A lone phenylalanine sits on a strand in the middle of this binding site, between an isoleucine and a serine, with an acidic loop and a helix bearing leucines and arginine nearby. The target is a PqqD family protein from Deinococcus, and the binder is a 118-residue nanobody.

Target sequence: MTHPTEQQYTAIPSIVATDLEDELVLLDPATQQIFSLNASGRAVWLALPASETQLSQRLTEAFDVTAEQAREDVSGLLRRLTSAGLVRAG

Starting nanobody: QVQLVETGGGLVQPGGSLKLSCAASGSVSSLVAIGWYRQAPGKQRELVATMLRNGSIISEDSVKGRFTISRDNAKNTVYLQMNSLKPEDTAVYYCNAVVSSGDIPQYWGQGTQVTVSS

In silico complex, binder last:
């Protein structure tokens, strides 16, 4: 159960993902554009839906990064994914 | 940086064939997907076929069985063999490459015209 006021992020349901293990390839059928996520971005995507806190914790558990670096990486990635129409807040 | 150079477009009769080539140069080890889009007059650009780094292929249903994408890794070149061409295949065909980076970047060629007309 997540805290009611903490922002959740969700993958847009129509996005098609192909898992390459060290990368994740995303196809948006509406725009027919293809995107790729590196290993940490793949981990973020596969953990959705989730809050920034949950995603940051997931990165610190899976990669050799500090909690501060994980929060910055998650925040930056979520902004880019939202701008590209791949993820929504809520 | 990746540069893409397309060749092979032209005029062909219905039922004919063409083979498009796209040569990639630059930081090609970062390529995650390389393939083809097309744009017909007055229409949106649409995916035709692309090949992922692991060899998987994504292609539009309307071209399946008629178009075949392949890659020569030694030349960093992707090919689109187009058979049984129809007037509705008339379009500018663009090579597109997706690279492994944090900014979700794509690279595009200049396009090559394919015209299917009797």
């Amino acid at each position: 159960m997540t805290h009611p006021t903490e922002q959740q992020y969700t993958a847009i349901p129509s996005i098609v993902a192909t898992d390459l293990e060290d990368e994740l390839v995303l196809l948006d059928p509406a725009t027919q554009q293809i995107f790729s996520l590196n290993a940490s971005g793949r981990a973020v995507w596969l953990a959705l839906p989730a809050s920034e806190t949950q995603l940051s914790q997931r990165l610190t558990e899976a990669f050799d990064v500090t909690a501060e670096q994980a929060r910055e990486d998650v925040s930056g990635l979520l902004r880019r994914l939202t701008s590209a129409g791949l993820v929504r807040a809520g | 940086q990746v540069q893409l150079v397309e060749t092979g477009g032209g005029l062909v009769q219905p039922g004919g064939s063409l083979k498009l080539s796209c040569a990639a140069s630059g930081s090609v080890s970062s390529l995650v997907a390389i393939g083809w889009y097309r744009q017909a007059p007055g229409k949106q650009r649409e995916l035709v076929a692309t090949m992922l780094r692991n060899g998987s292929i994504i292609s539009e249903d309307s071209v399946k069985g008629r178009f075949t994408i392949s890659r020569d890794n030694a030349k960093n070149t992707v090919y689109l063999q187009m058979n049984s061409l129809k007037p509705e295949d008339t379009a500018v065909y663009y090579c597109n490459a997706v690279v492994s980076s944090g900014d979700i970047p794509q690279y595009w060629g200049q396009g090559t015209q394919v015209t299917v007309s009797s």

Numbering runs sequentially along each chain and follows no antibody scheme. All structures and changes in binding here are computed, and none is measured.

At the start, the nanobody's three binding loops, CDR1 to CDR3, all reach the target, while framework residues Tyr37 and Leu47 hold target Gln32. Each trial makes swaps in the best nanobody so far, called the reference.

## Trial 1: A swap in each loop

Problem: What does Ala33→Val + Arg53→Lys + Ser101→Gly do across CDR1, CDR2 and CDR3?

Solution: It is expected to enhance affinity, and becomes the reference. Ala33 has no stable contact, whereas Val33 rests against target Val25 and Ile34. Lys53 keeps the salt bridge to target Asp22 and adds contact with Leu20, while Gly101, like the serine, only skims the surface. Filling a hydrophobic gap is a plausible reason, though no swap is isolated.

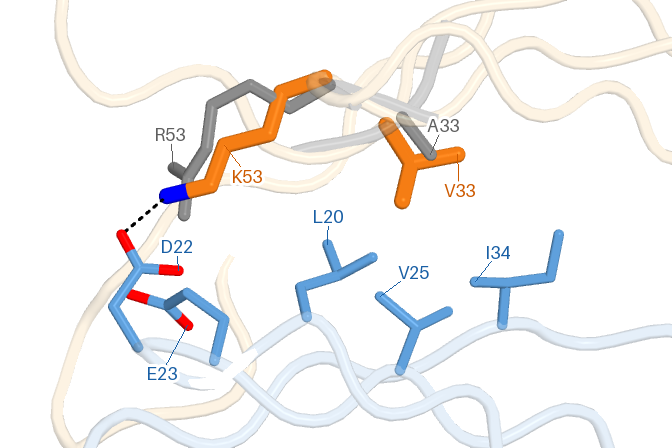
Arg53→Lys + Ala33→Val, with old side chains gray, new ones orange, and target residues, including Leu20, Asp22, Val25 and Ile34, blue. Throughout, dashed lines are the polar contacts of just the one model drawn; only those that persist from model to model count as bonds in the text.

## Trial 2: Glutamine in, glutamine out

Problem: How does CDR3 take Gly101→Gln + Gln106→Met?

Solution: The variant underperforms in silico. Gln101 makes firmer contact with target Asn38, and Met106 lies against target Gln33 and Ile34. Methionine, however, gives up Gln106's hydrogen bond to the Ile34 backbone, which may outweigh the added packing.

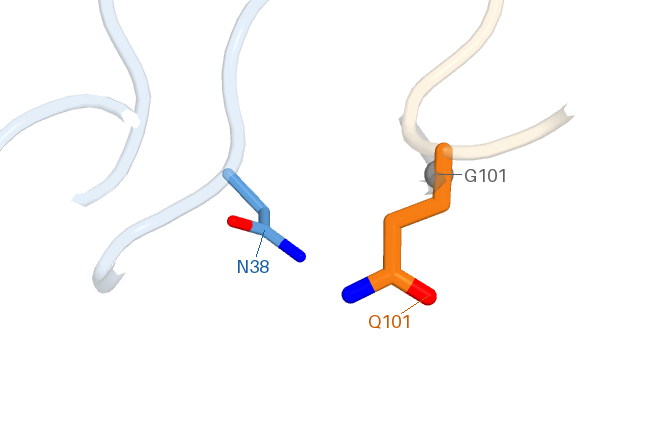
Gly101→Gln beside target Asn38.

## Trial 3: Three aliphatic positions

Problem: What follows from Val33→Asp + Leu52→Ile + Val98→Ala, one in each loop?

Solution: The predicted effect is strongly negative, and the variant cannot be placed reliably. In the reference, these residues together cover target Thr18, Val25 and Ile34 through Ser36. A charge facing Val25 and Ile34 is probably costly, as may be the smaller side chain at binder position 98.

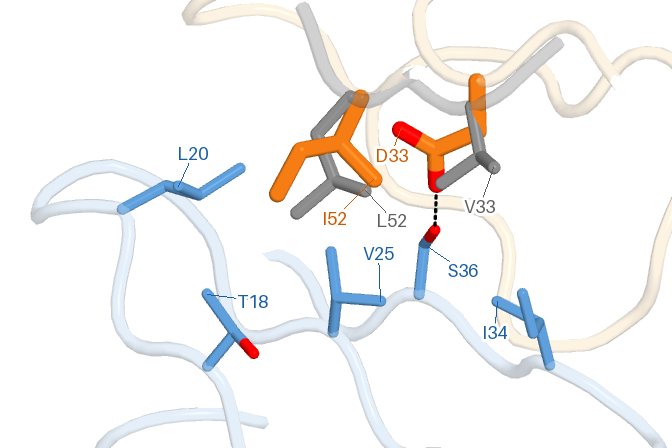
Val33→Asp + Leu52→Ile near target Thr18, Val25 and Ile34.

## Trial 4: Alanine in CDR1

Problem: Does Val32→Ala alone make a difference?

Solution: It is expected to reduce affinity. Val32 sits against target Glu23 and Ser36, which alanine hardly reaches. New contacts appear elsewhere, including a salt bridge from Lys53 to target Glu23, but they apparently cannot replace valine's bulk.

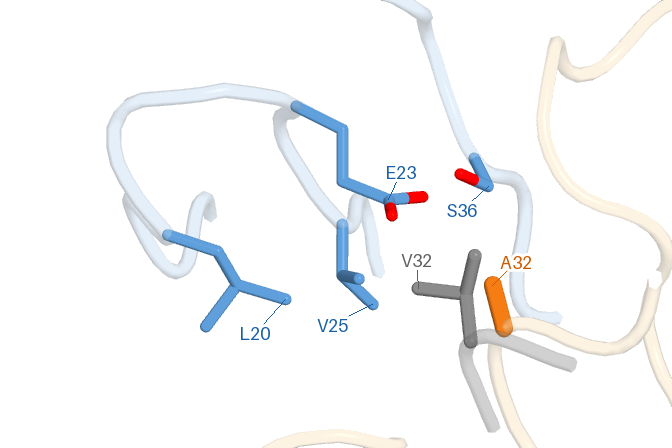
Val32→Ala with target Glu23 and Ser36.

## Trial 5: An acid and a ring

Problem: What happens with Leu52→Glu + Gly102→Phe, in CDR2 and CDR3?

Solution: The pair underperforms by a wide margin in silico. Glu52 loosens leucine's hold on target Thr18 and Val25. Phe102 trades glycine's backbone hydrogen bond with target Arg80 for a broad patch including Ser40, Asp73 and Leu77. The charge near nonpolar groups, the bulky ring or both could be responsible.

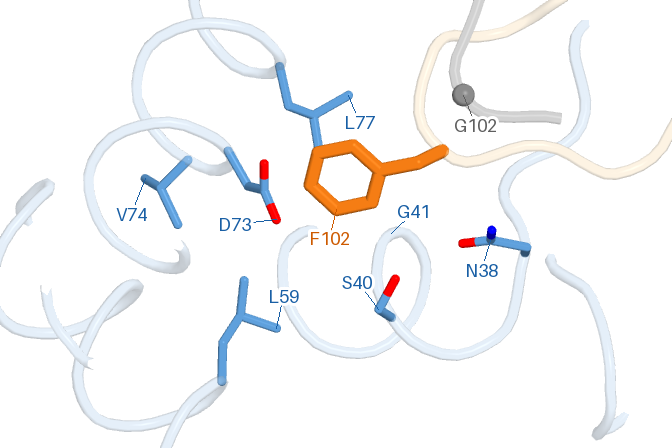
Gly102→Phe among target Ser40, Gly41, Leu59, Asp73 and Leu77.

## Trial 6: Nonpolar shapes

Problem: How does Val33→Phe + Val98→Pro + Ser100→Leu fare in CDR1 and CDR3?

Solution: Predicted affinity falls sharply, with no dependable model of the complex. Both valines normally touch target Ile34, and Ser100 hydrogen-bonds to target Glu23. Leucine's side chain cannot make that bond, phenylalanine may crowd the interface, and proline may distort the backbone.

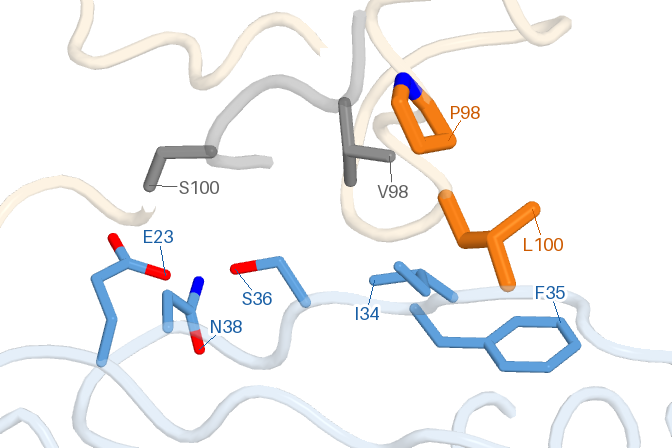
Ser100→Leu + Val98→Pro, overlaid on the reference's pose, near target Glu23, Ile34, Phe35 and Ser36.

## Trial 7: Larger side chains

Problem: What is the effect of Val32→Arg + Val98→Phe + Asp103→Trp in the same two loops?

Solution: A large reduction in affinity is expected, and no trustworthy arrangement emerges. Both valines already lie against target Ser36, while Asp103 just grazes target Arg80. There may be too little room for such large replacements.

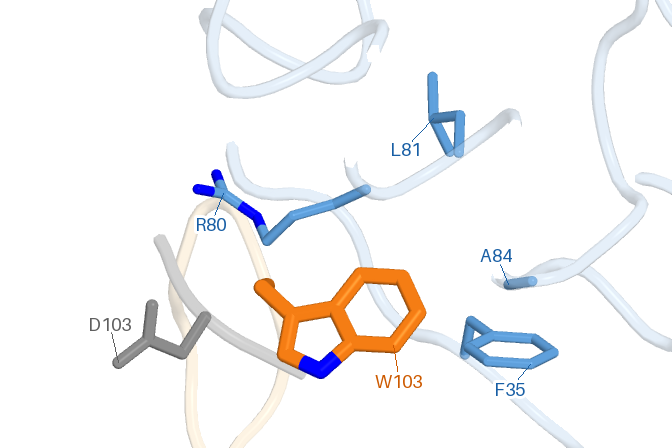
Asp103→Trp with target Phe35, Arg80, Leu81 and Ala84.

## Trial 8: An amide in CDR3

Problem: What does Gly102→Asn do by itself?

Solution: It outperforms the reference in silico and is carried forward. In place of glycine's backbone bond to target Arg80, Asn102 hydrogen-bonds to the backbone and side chain of target Asn38 and to Ser40, and leans on Leu77. An amide both donates and accepts hydrogen bonds, which likely suits this polar spot. Lys53 also gains a salt bridge to target Glu23.

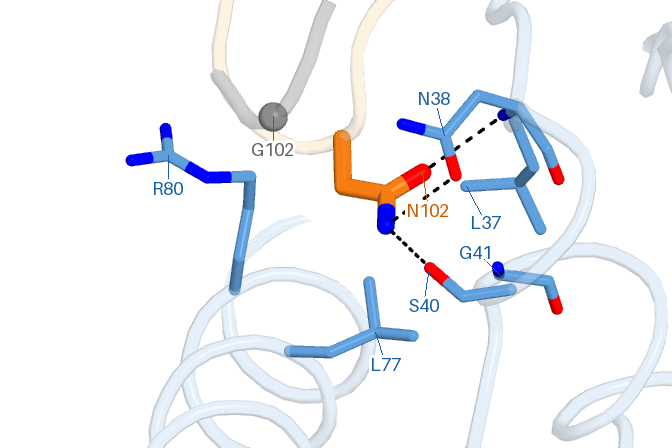
Gly102→Asn with target Asn38, Ser40, Leu77 and Arg80.

## Trial 9: Neighboring prolines

Problem: How do CDR1 and CDR3 respond to Val32→Pro + Val33→Pro + Asp103→Glu?

Solution: The predicted effect is negative. Pro32 loses target Glu23 and Ser36, Pro33 gives up the snug fit on Val25 and Ile34, and Glu103 touches target Arg80 less than aspartate now does. Lost CDR1 packing is a reasonable suspect.

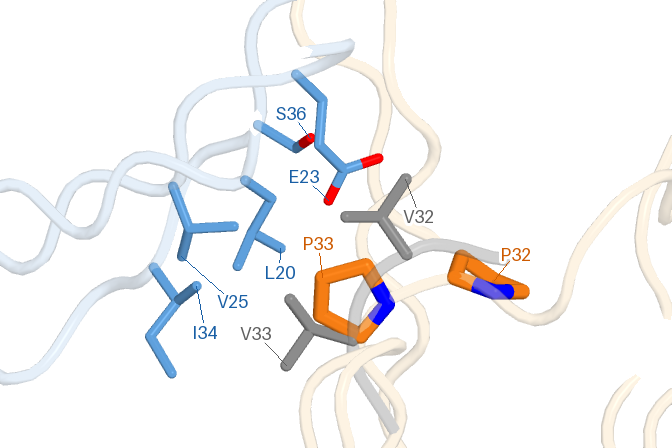
Val32→Pro + Val33→Pro facing target Glu23, Val25, Ile34 and Ser36.

## Trial 10: Polarity along CDR3

Problem: Where does Val99→Asn + Asn102→Asp + Gln106→Val lead?

Solution: It is expected to reduce affinity greatly, and its bound position is uncertain. Val99 only brushes target Ser36, but Asn102 bonds to target Asn38 and Ser40, and Gln106 to the target's Ile34 backbone. Neither aspartate nor valine offers a side-chain hydrogen donor, which may explain the loss.

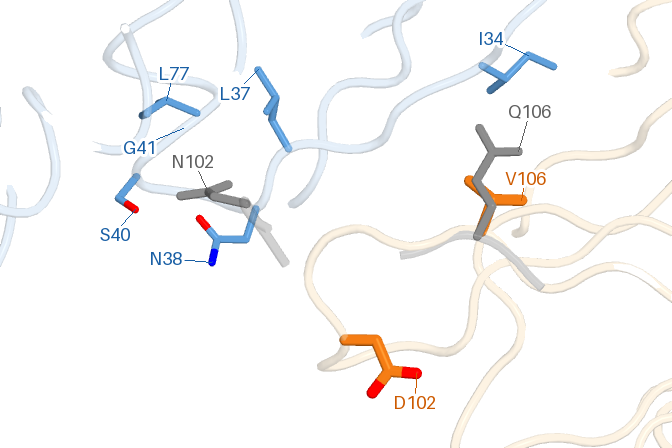
Asn102→Asp + Gln106→Val, overlaid on the reference's pose, near target Ile34, Asn38 and Ser40.

## Trial 11: Serine at 99

Problem: Does Val99→Ser alone in CDR3 matter?

Solution: Yes, it underperforms in silico. Both residues make only glancing contact with target Ser36, so the contacts do not explain the result. Serine might leave the loop more flexible.

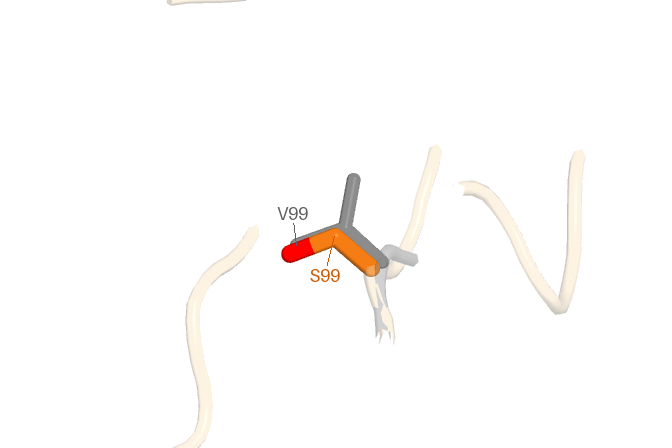
Val99→Ser, with no target residue close enough to draw.

## Trial 12: Proline and leucine

Problem: What comes of Val99→Pro + Ile104→Leu, both in CDR3?

Solution: The predicted effect is positive, and both swaps enter the reference. Ile104 has no stable contact by this stage, but Leu104 nestles against target Phe35, Arg80 and Leu81. Pro99, like valine, hardly meets target Ser36, though Gly101 gains a backbone hydrogen bond there. Lys53, Val98 and Ser100 lose their respective interactions with target Asp22, Ile34 and Glu23. Leucine's fit, a stiffer loop or both may outweigh those losses.

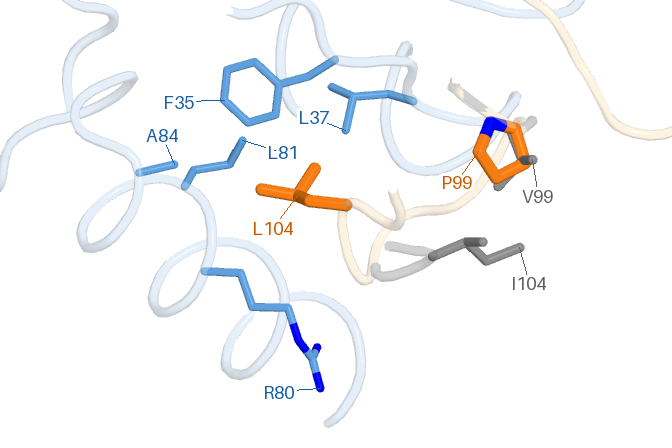
Ile104→Leu + Val99→Pro near target Phe35, Arg80 and Leu81, with the old binder overlaid on the new pose.

## Trial 13: The charge at 53

Problem: What does Lys53→Leu do in CDR2?

Solution: Predicted affinity is about the same, and lysine stays. The salt bridge to target Glu23 gives way to light contact with Leu20 and Glu23, while Asn102 gains a backbone bond to target Arg80. The bridge may contribute little, or the new bond may offset its loss.

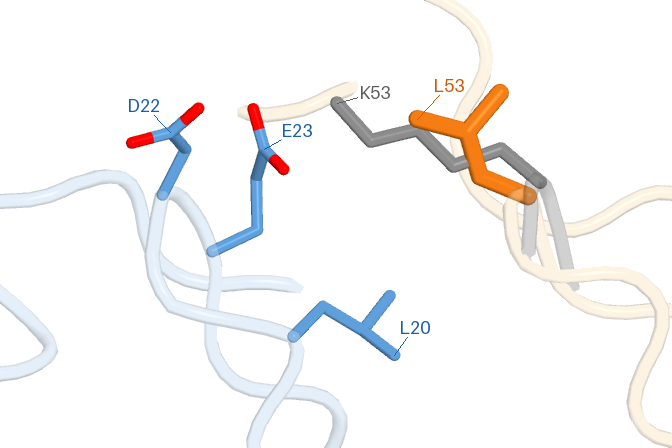
Lys53→Leu beside target Leu20, Asp22 and Glu23.

## Trial 14: Threonine at 102

Problem: How does Asn102→Thr in CDR3 compare?

Solution: This swap is expected to reduce affinity. Threonine keeps the contact with target Leu77 and bonds through its backbone to Arg80, but loses asparagine's bonds to target Asn38 and Ser40. That suggests the amide's reach and geometry matter more than polarity alone.

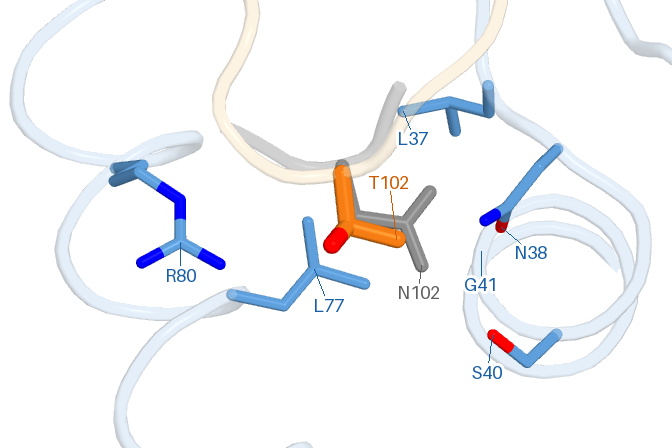
Asn102→Thr with target Asn38, Ser40, Leu77 and Arg80.

## Trial 15: Two asparagines and a glycine

Problem: What results from Asn54→Gly + Gly101→Glu + Asn102→His, in CDR2 and CDR3?

Solution: The variant underperforms heavily in silico. Gly54 loses target Leu20, and Glu101 loses the backbone bond to target Ser36. His102 exchanges the bonds to target Asn38 and Ser40 for a backbone bond to Arg80. Leu104 also slips off target Phe35, suggesting a wider disturbance of CDR3.

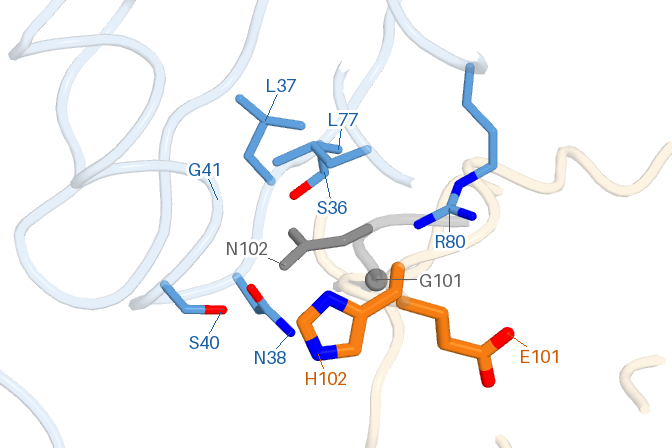
Asn102→His + Gly101→Glu near target Ser36, Asn38, Ser40 and Arg80.

## Trial 16: Threonine at 52

Problem: How does CDR2 take Leu52→Thr?

Solution: The predicted effect is roughly neutral, so leucine remains. Threonine meets target Leu20 instead of Thr18 and Val25. Lys53, Val98 and Ser100 recover the interactions lost in trial 12, while Gly101 loses its bond to target Ser36. These shifts may cancel out.

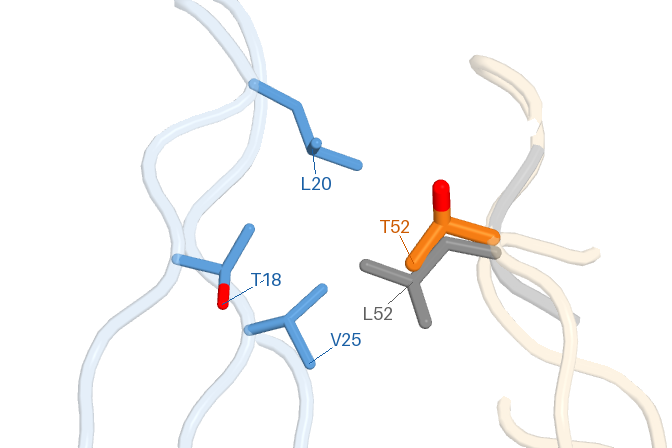
Leu52→Thr with target Thr18, Leu20 and Val25.

## Trial 17: Serine at 54

Problem: What about Asn54→Ser, also in CDR2?

Solution: It performs much like the reference in silico and is not adopted. Contact with target Leu20 becomes faint, and Asn102 gains a backbone bond to target Arg80. Asn54's packing appears dispensable.

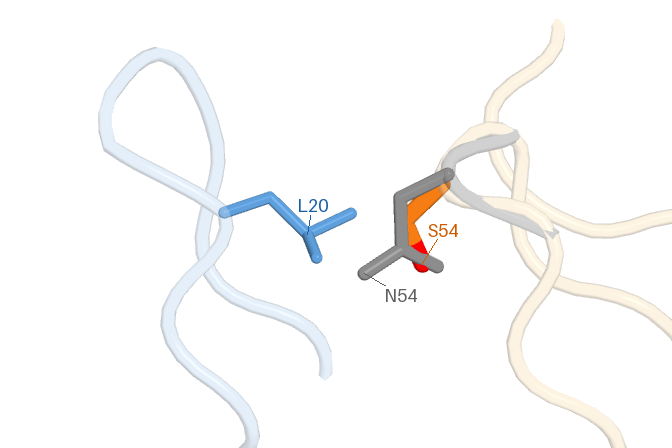
Asn54→Ser beside target Leu20.

## Trial 18: Three CDR3 neighbors

Problem: What does Ser100→Arg + Gly101→Phe + Asn102→Ser bring?

Solution: Affinity is expected to drop steeply, and the complex cannot be modelled with confidence. In the reference, Ser100 skims target Glu23 and Ser36 through Asn38, Gly101 bonds to Ser36, and Asn102 to Asn38 and Ser40. Two bulky residues may push this segment away, and serine may be too short to replace the amide.

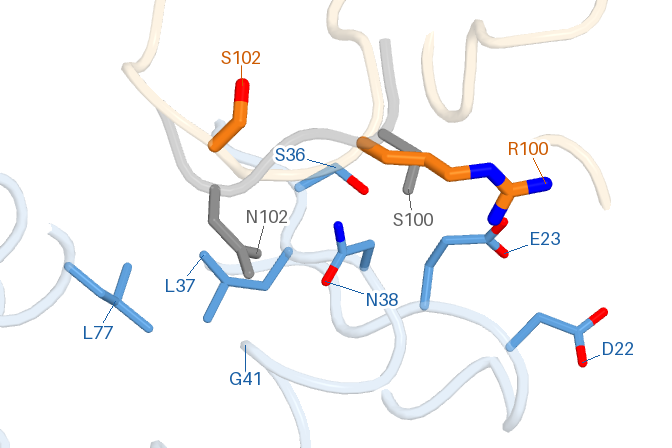
Asn102→Ser + Ser100→Arg, overlaid on the reference's pose, near target Glu23, Ser36, Asn38 and Leu77.

## What the target wants

The best design is the reference from trial 12, carrying Ala33→Val + Arg53→Lys + Val99→Pro + Ser101→Gly + Gly102→Asn + Ile104→Leu. It far outperforms the start in silico, and its interface is confidently predicted.

Final nanobody: QVQLVETGGGLVQPGGSLKLSCAASGSVSSLVVIGWYRQAPGKQRELVATMLKNGSIISEDSVKGRFTISRDNAKNTVYLQMNSLKPEDTAVYYCNAVPSGNDLPQYWGQGTQVTVSS

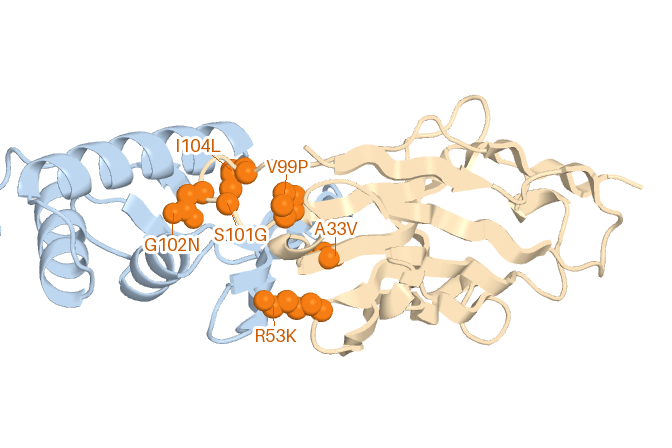
The final complex, with the target pale blue, the binder pale orange, and side chains that differ from the start as orange spheres.

The predictions favor compact nonpolar side chains over the target's strands. Binder Val32 covers target Glu23 and Ser36, Val33 covers Val25 and Ile34, and Val98 covers Phe35 and Ser36. Binder Leu104 spans target Phe35 and the helix at Arg80 and Leu81. Of these four, only position 32 is tested alone.

They also favor well-placed hydrogen bonds. Asn102, facing target Asn38 and Ser40, is the one gain traced to a single swap. Binder Gly101 and Gln106 bond to the target backbone at Ser36 and Ile34, and framework Tyr37, Leu47 and Glu60 hold target Gln32.

CDR2 looks more forgiving, accepting Thr52, Leu53 or Ser54 individually with little predicted change. The predictions disfavor alanine at binder position 32, serine at 99 and threonine at 102. With less certainty, because the swaps come in groups, they also argue against acids at 33 or 52, prolines in CDR1, bulky residues at 98 or 100 through 102, and losing the amide at 106.